Q: The target is a KTSC domain-containing protein, possibly just one domain of it: MNMIPVTSSNVASIGYQNGVIEVHFHNGYAYQYTGTSEVLFNEFLNASSKGKFVHQRLKDRFPTYRIR

The starting design is an 85-residue minibinder: MNKKNAAALARGKPETKSDVEDEFILDLNIIGDMYGGKAFKKLQREYEKEILRIVKTLSVKEAVKEGKKLMKQAKKDAKAAKAAA

Structure prediction before any mutation:
Amino acid sequence: MNMIPVTSSNVASIGYQNGVIEVHFHNGYAYQYTGTSEVLFNEFLNASSKGKFVHQRLKDRFPTYRIR
Amino acid sequence: MNKKNAAALARGKPETKSDVEDEFILDLNIIGDMYGGKAFKKLQREYEKEILRIVKTLSVKEAVKEGKKLMKQAKKDAKAAKAAA
């Protein structure tokens, strides 16, 4: 999965592949959200607050797995 | 929406200690990003340590209760740290 660096105090990078959004935080934790779409990922890329987007659009909306 | 999430946590919806850790570490990252920024990073790390400690030492139900308390305090501390910076 190709990770795209972002400008955020807590989100380091985000990526998308095959219906999975992956989020890496600066503290070393990483999470995957399954059942997503490329359209949703593009909205994430363009979000002014990556943390707010995670809270409002991803958390508790999609199956979530901590990978680190 | 908030009512549904709060009810799920209040009922002990997380089934394992790993579920509790996942929920609250994510919440800390969100709080830091939304409110604290760079000024909160050092204190955020201390909250992460506390989450890991309560997950290791408390039951799932008690860890949820303590974790919610920690998130409330972390939000206050994040806002205060940013205002002081």

Where do the two meet?

A: Every structure and binding effect here comes from computation, not measurement. The binder's first helix lies across target Phe25, Tyr29 and Tyr31, on strands, and Val54 and His55, on a helix. Acidic binder residues pair with target Lys59 and Arg66, while a polar target loop, Ser8 to Val11, meets both the first and second binder helices.

Q: What happens with Ser18 to Glu, Asp22 to Ser and Glu23 to Tyr, all in the binder's first helix?

A: This candidate is a far better predicted binder and becomes the reference, so all three substitutions carry forward. Ser22 gives up the aspartate's salt bridge to target Arg66 but hydrogen-bonds to it and still rests against it, while its backbone bonds to target Tyr31. Tyr23 trades a salt bridge with target Lys59 for light contact with Lys59 and Asp60. Ser18 grazes Arg66, whereas Glu18 has no steady partner. Elsewhere, binder Asp33 loses its bond to target Ser49. A smaller residue at 22 may seat the helix better, but no single substitution can take the credit.

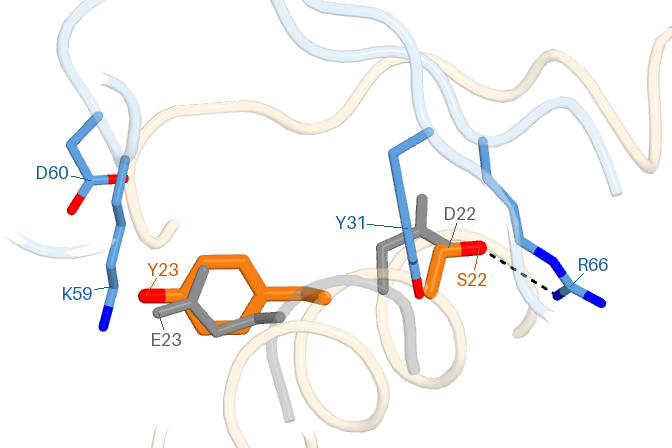
Asp22 to Ser and Glu23 to Tyr, with old side chains gray, new ones orange, and target Tyr31, Lys59, Asp60 and Arg66 blue. Only one of the repeated predictions is pictured each time, with dashes for its possible hydrogen bonds; only those that persist from model to model count as bonds in the text.

Q: What about Asp33 to Gly, further along that helix?

A: The predicted effect is strongly negative. Asp33 hydrogen-bonds to the side chains of target Ser8 and Ser9 and the backbone of Ser9, Asn10 and Gly51. Glycine only brushes Ser9 and Asn10. Target Asn10 gains a bond from the backbone of binder Asn29 but loses that from Gln44. The loop's hydroxyls and amides suit a carboxylate, so removing it probably removes an anchor.

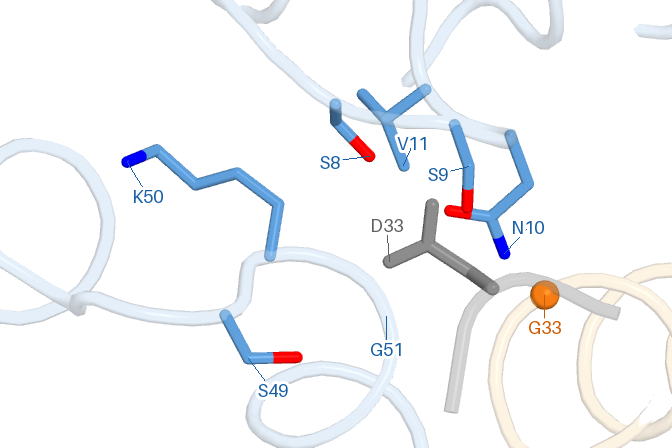
Asp33 to Gly, beside target Ser8, Ser9, Asn10 and Gly51.

Q: And Asn5 to Trp, in the binder's opening loop?

A: It is predicted to be very harmful. Asn5 makes only glancing contact with target Arg66, and with tryptophan the binder cannot be placed reliably. So slight an original contact does not explain the loss.

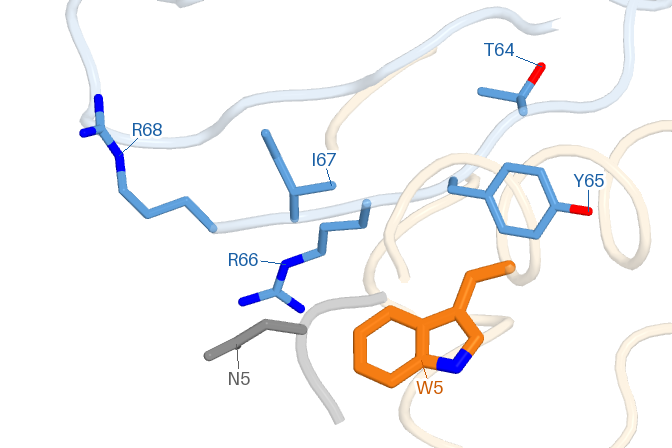
Asn5 to Trp, overlaid on the reference pose near target Tyr65 and Arg66.

Q: How does Gln44 to Ile fare in the second helix?

A: It is far inferior by the score. Gln44 hydrogen-bonds to target Asn10, which a hydrocarbon side chain cannot do. That may be the cost, though the candidate yields no dependable complex to inspect.

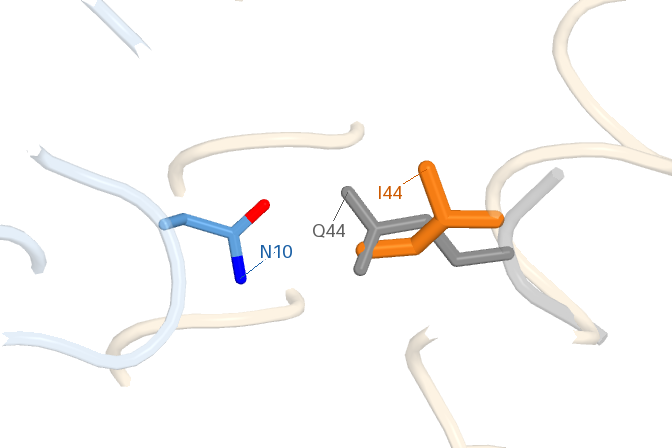
Gln44 to Ile, overlaid on the reference pose beside target Asn10.

Q: Suppose Tyr23 to Ile and Ile25 to Tyr, in the first helix, come with Leu52 to Ala in the second?

A: Together they are predicted to be highly deleterious. In the reference, Ile25 rests on target Tyr29, Leu52 skims the same ring, and Tyr23 lightly meets target Lys59 and Asp60. Changing both aliphatic neighbours of Tyr29 could spoil its packing, but the new arrangement is uncertain.

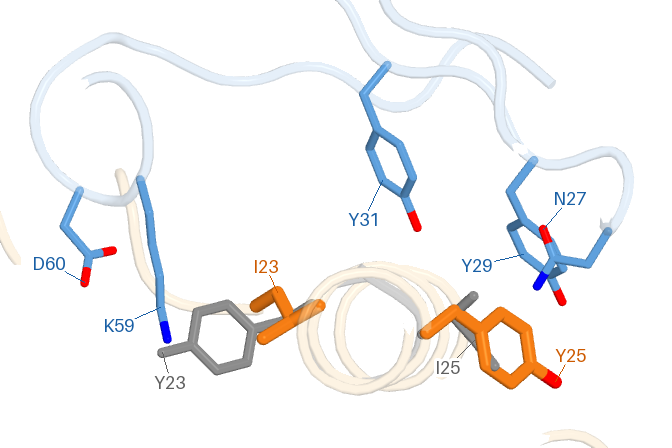
Tyr23 to Ile and Ile25 to Tyr, laid onto the reference pose near target Tyr29, Lys59 and Asp60.

Q: What of Ile25 to Leu, Asn29 to His and Ile30 to Val, in the middle of the first helix?

A: That candidate is a much poorer predicted binder. Yet Leu25 still lies against target Tyr29. His29 keeps the asparagine's contact with target Phe25 and bond to Asn27, adding contact with Tyr29 and a bond from its backbone to Asn10. Val30 retains target Val54 and His55 and adds Gly51. The contacts leave the drop unexplained.

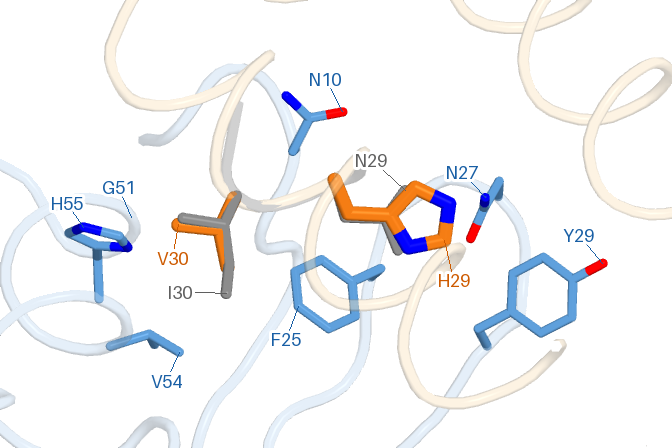
Asn29 to His and Ile30 to Val, with target Phe25, Asn27, Val54 and His55.

Q: And Ala7 to Val and Leu9 to Val in the opening loop, with Asp33 to Leu?

A: The predicted effect is large and negative. Val7 gains a backbone-to-backbone bond with target Arg66, where alanine has no steady contact. Val9 bonds likewise to target Thr64 and extends the leucine's packing there to Tyr31 and Tyr65. The backbone of binder Asn29 also bonds to target Asn10. Leu33 nestles among target Asn10, Val11, Lys50, Gly51 and Val54, but loses the aspartate's hydrogen bonds. The added contacts apparently cannot make up for covering a polar pocket with a nonpolar group.

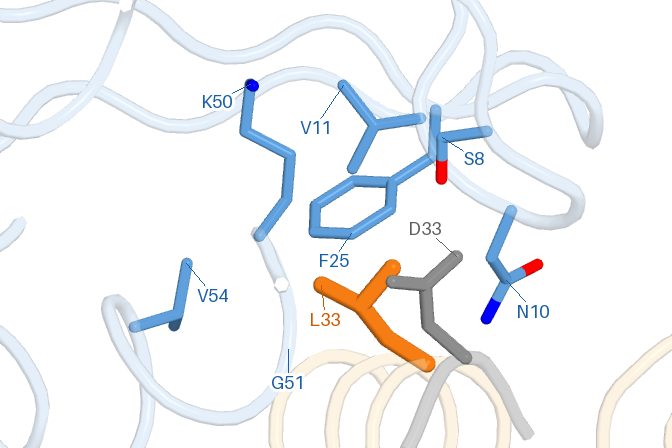
Asp33 to Leu, among target Asn10, Val11, Lys50, Gly51 and Val54.

Q: What comes of Ala6 to Thr in the loop, plus Glu21 to Leu and Asp27 to Thr in the first helix?

A: The set is predicted to be very harmful. Ala6 only grazes target Tyr65, but Glu21 bonds to target Tyr29 and forms a salt bridge with Arg66, while Asp27 pairs with target Lys59. No trustworthy placement emerges. Losing those charge pairs is a plausible cause, though Thr6 may contribute.

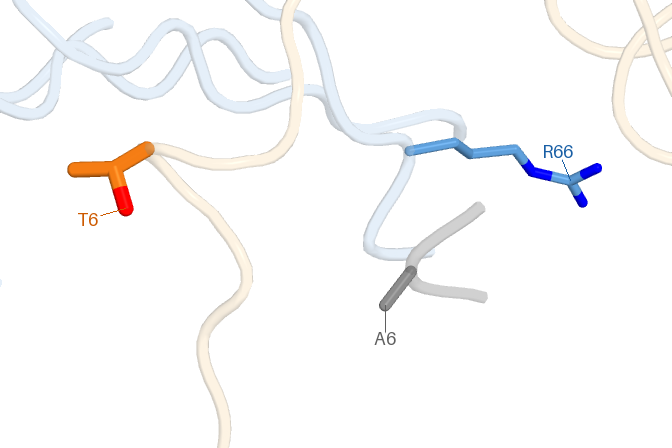
Ala6 to Thr, overlaid on the reference pose near target Arg66.

Q: How about Asp33 to His, Gly37 to Asn and Glu48 to Trp?

A: By the score, this is far inferior. Histidine replaces the carboxylate at the target's serine loop, and tryptophan replaces a second-helix side chain that bonds to target Asn27. Gly37, in the loop between the helices, just reaches target Ser9. All three add bulk near polar groups, so crowding is possible, but the geometry is unresolved.

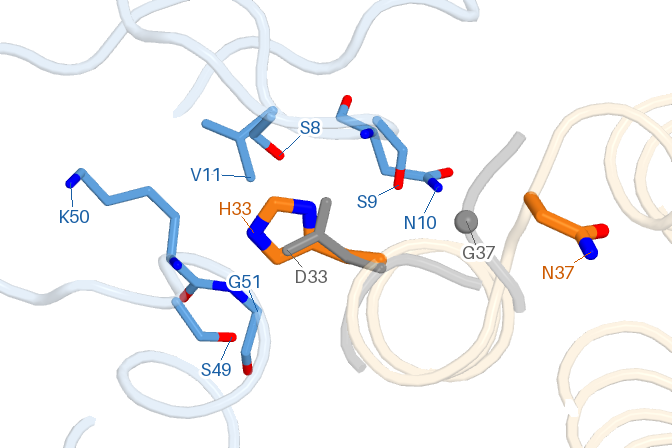
Asp33 to His and Gly37 to Asn, laid onto the reference pose by target Ser8, Ser9 and Asn10.

Q: What does Asp33 to Glu do alone?

A: It is predicted to be strongly deleterious. Glutamate keeps the charge, the packing and the bonds to target Ser8, Ser9 and Asn10, but loses the bond to the Gly51 backbone. This suggests that length matters as well as charge: aspartate seems to fit between the target's loop and helix with little room for an extra methylene.

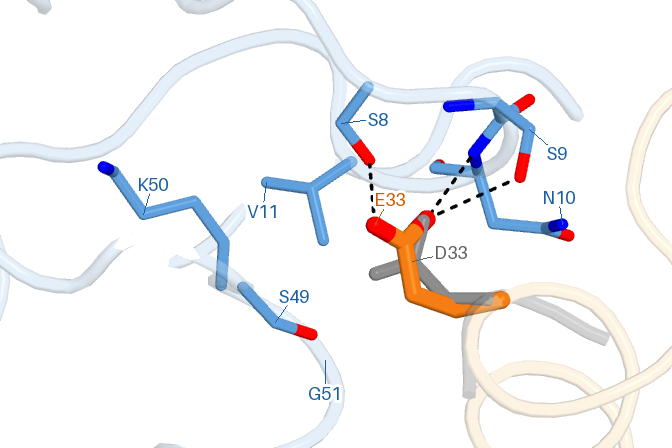
Asp33 to Glu, with target Ser8, Ser9, Asn10 and Gly51.

Q: And Ile30 to Val alone?

A: That is predicted to be neutral, and the reference keeps Ile30. Valine, also branched and hydrophobic, covers the same target Val54 and His55. Target Lys59 gains a hydrogen bond from binder Tyr23 and contact with Asp27. The earlier loss involving Val30 therefore probably stems from its companion substitutions or their combination.

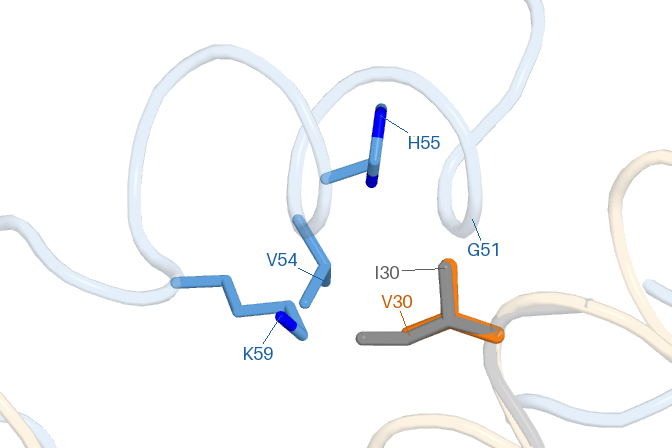
Ile30 to Val, near target Val54, His55 and Lys59.

Q: What follows from Ala7 to Asn, Asn29 to Met and Asp33 to His?

A: The result is a far poorer predicted binder, with no reliable docking. Ala7 has no steady contact to lose, but Asn29 lies on target Phe25 and bonds to Asn27. Methionine lacks that amide and histidine lacks the aspartate's carboxylate, so lost polar pairing is a likely contributor.

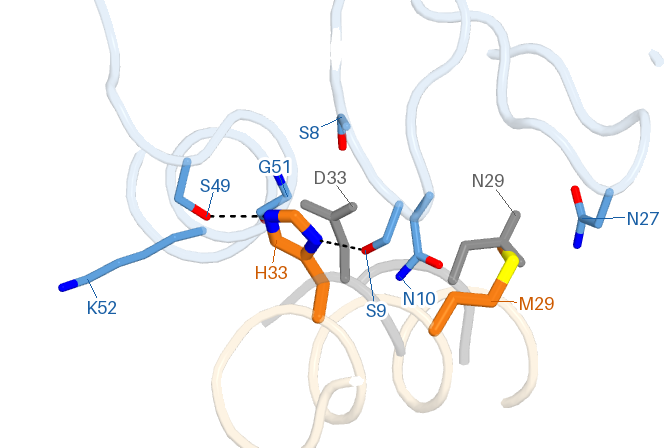
Asp33 to His and Asn29 to Met, near target Ser9, Asn10, Asn27 and Gly51.

Q: How does Ile25 to Leu do by itself?

A: Its predicted effect is sharply negative. Isoleucine's branching may fit target Tyr29 particularly well, and this substitution could account for the earlier loss alongside His29 and Val30. The mechanism is unclear, however: leucine does contact Tyr29 in that candidate, and here its placement is uncertain.

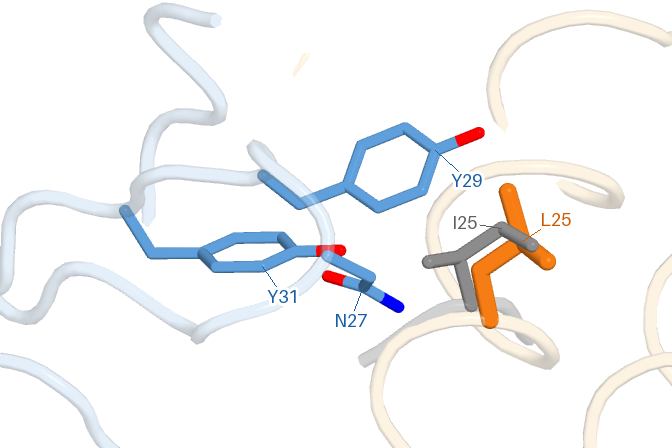
Ile25 to Leu, beside target Asn27, Tyr29 and Tyr31.

Q: What about Ala6 to Gln in the opening loop?

A: It is predicted to be highly harmful. Alanine sits at the edge of target Tyr65, and the glutamine candidate has no well-defined binding mode. A preference for a small residue would also fit the Thr6 candidate, but the contacts do not establish it.

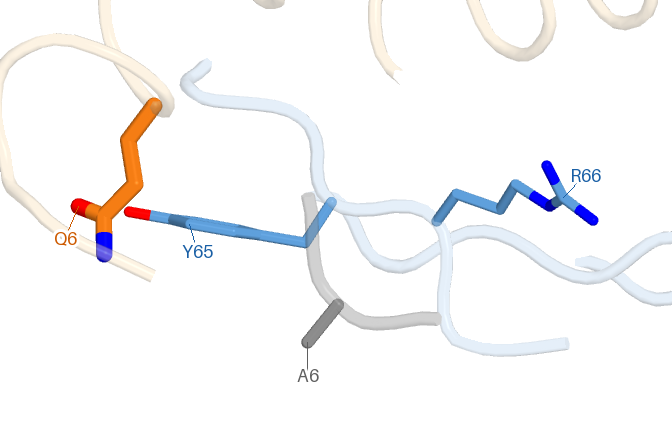
Ala6 to Gln, overlaid on the reference pose by target Tyr65 and Arg66.

Q: And Ile25 to Phe, with the loop substitutions Ala8 to Arg and Gly37 to Ala?

A: This candidate is markedly inferior by the score and cannot be positioned with confidence. Ala8 has no regular partner and Gly37 scarcely meets target Ser9. An aromatic ring at 25 may fit poorly against target Tyr29, though the loop changes could matter too.

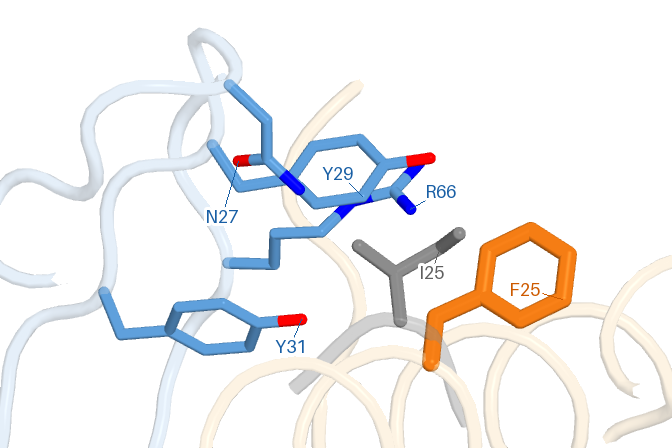
Ile25 to Phe, with target Asn27, Tyr29, Tyr31 and Arg66.

Q: What happens with Asn5 to Gln, Ala7 to Leu and Asp33 to Gln?

A: They are predicted to be severely deleterious. Asn5 and Ala7 have little or no target contact, whereas Asp33 is closely bonded to the serine loop. Glutamine is longer and uncharged, so it probably fits poorly, but there is no dependable structure and the effects cannot be separated.

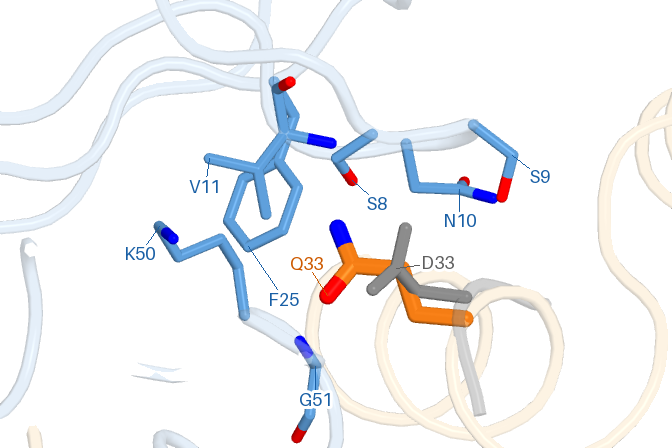
Asp33 to Gln, laid onto the reference pose near target Ser8, Ser9, Asn10 and Gly51.

Q: How does Leu26 to Trp fare, at the centre of the first helix?

A: It gives a much poorer predicted binder. Leu26 sits on target Phe25 and Tyr31, with its backbone bonded to Tyr31. Tryptophan keeps all that, reaches target Tyr33, Lys59 and Thr64, and hydrogen-bonds to Tyr33. These gains do not explain the outcome; perhaps accommodating the large ring strains the fit.

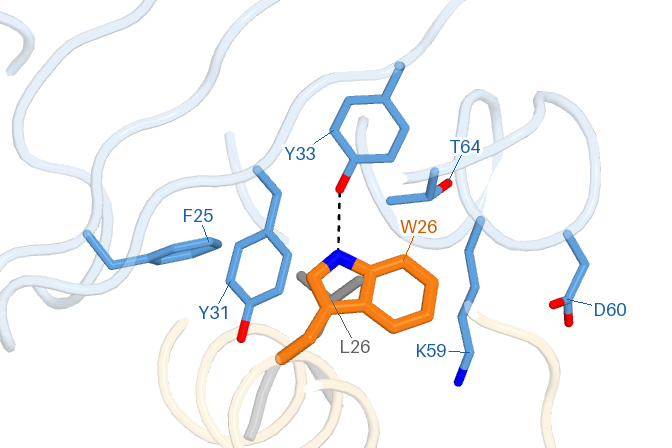
Leu26 to Trp, among target Phe25, Tyr31, Tyr33, Lys59 and Thr64.

Q: And Leu43 to Glu in the second helix?

A: It is predicted to be beneficial, and this candidate becomes the reference. Neither residue contacts the target steadily, so the effect is presumably indirect. Glutamate might suit an exposed helix surface, or complement the site's positive charges from a distance.

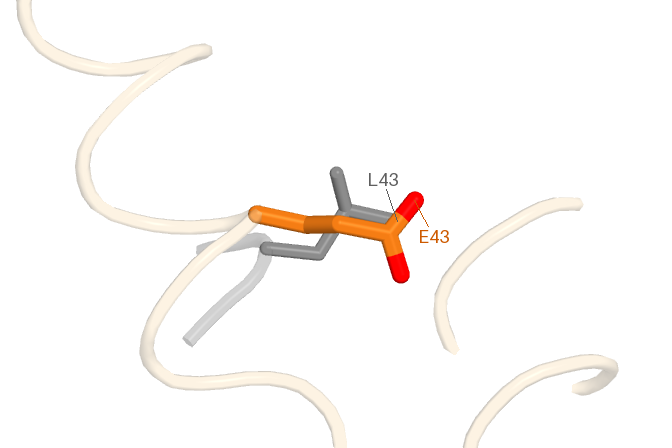
Leu43 to Glu, with no target residue close enough to draw.

Q: Which design is best overall?

A: The one carrying Ser18 to Glu, Asp22 to Ser, Glu23 to Tyr and Leu43 to Glu: MNKKNAAALARGKPETKEDVESYFILDLNIIGDMYGGKAFKKEQREYEKEILRIVKTLSVKEAVKEGKKLMKQAKKDAKAAKAAA

It is a far better predicted binder than the start, with a confidently modelled interface. Here Tyr23 hydrogen-bonds to target Asp60, and Glu48 to target Tyr29. Binder Ala6, Leu9 and Ala10 lie along the target stretch from Arg61 to Tyr65.

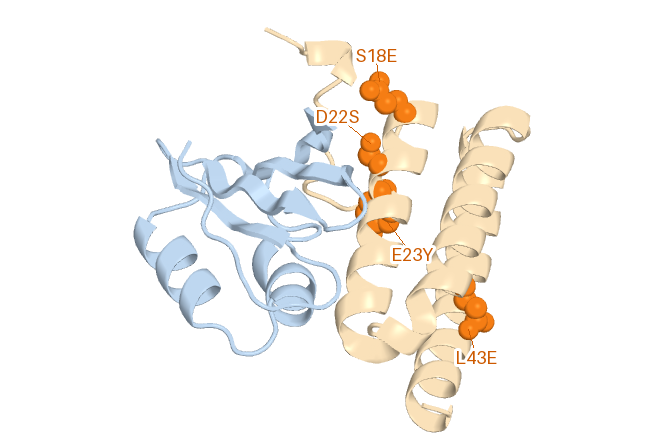
The final complex, with the target pale blue, the binder pale orange and side chains changed from the start as orange spheres.

Q: So what does this target want from a binder?

A: The predictions favor aspartate at binder position 33, bonded to the target's serine loop and Gly51; even glutamate falls well short. They favor aliphatic side chains in the middle: Ile25 against target Tyr29, Leu26 against target Phe25 and Tyr31, and isoleucine or valine at 30 against target Val54 and His55.

Around these, the favored design keeps the amides Asn29 and Gln44 for target Asn27 and Asn10, and the acids Glu21 and Asp27 for target Arg66 and Lys59, though only Gln44 is tested alone. Glu18, Ser22 and Tyr23 are favored as a set, and Glu43 individually.

The predictions argue against reshaping position 25, putting tryptophan at 26, or enlarging loop positions 5 and 6. On this surface, they favor matching side-chain size and polarity over simply adding contacts.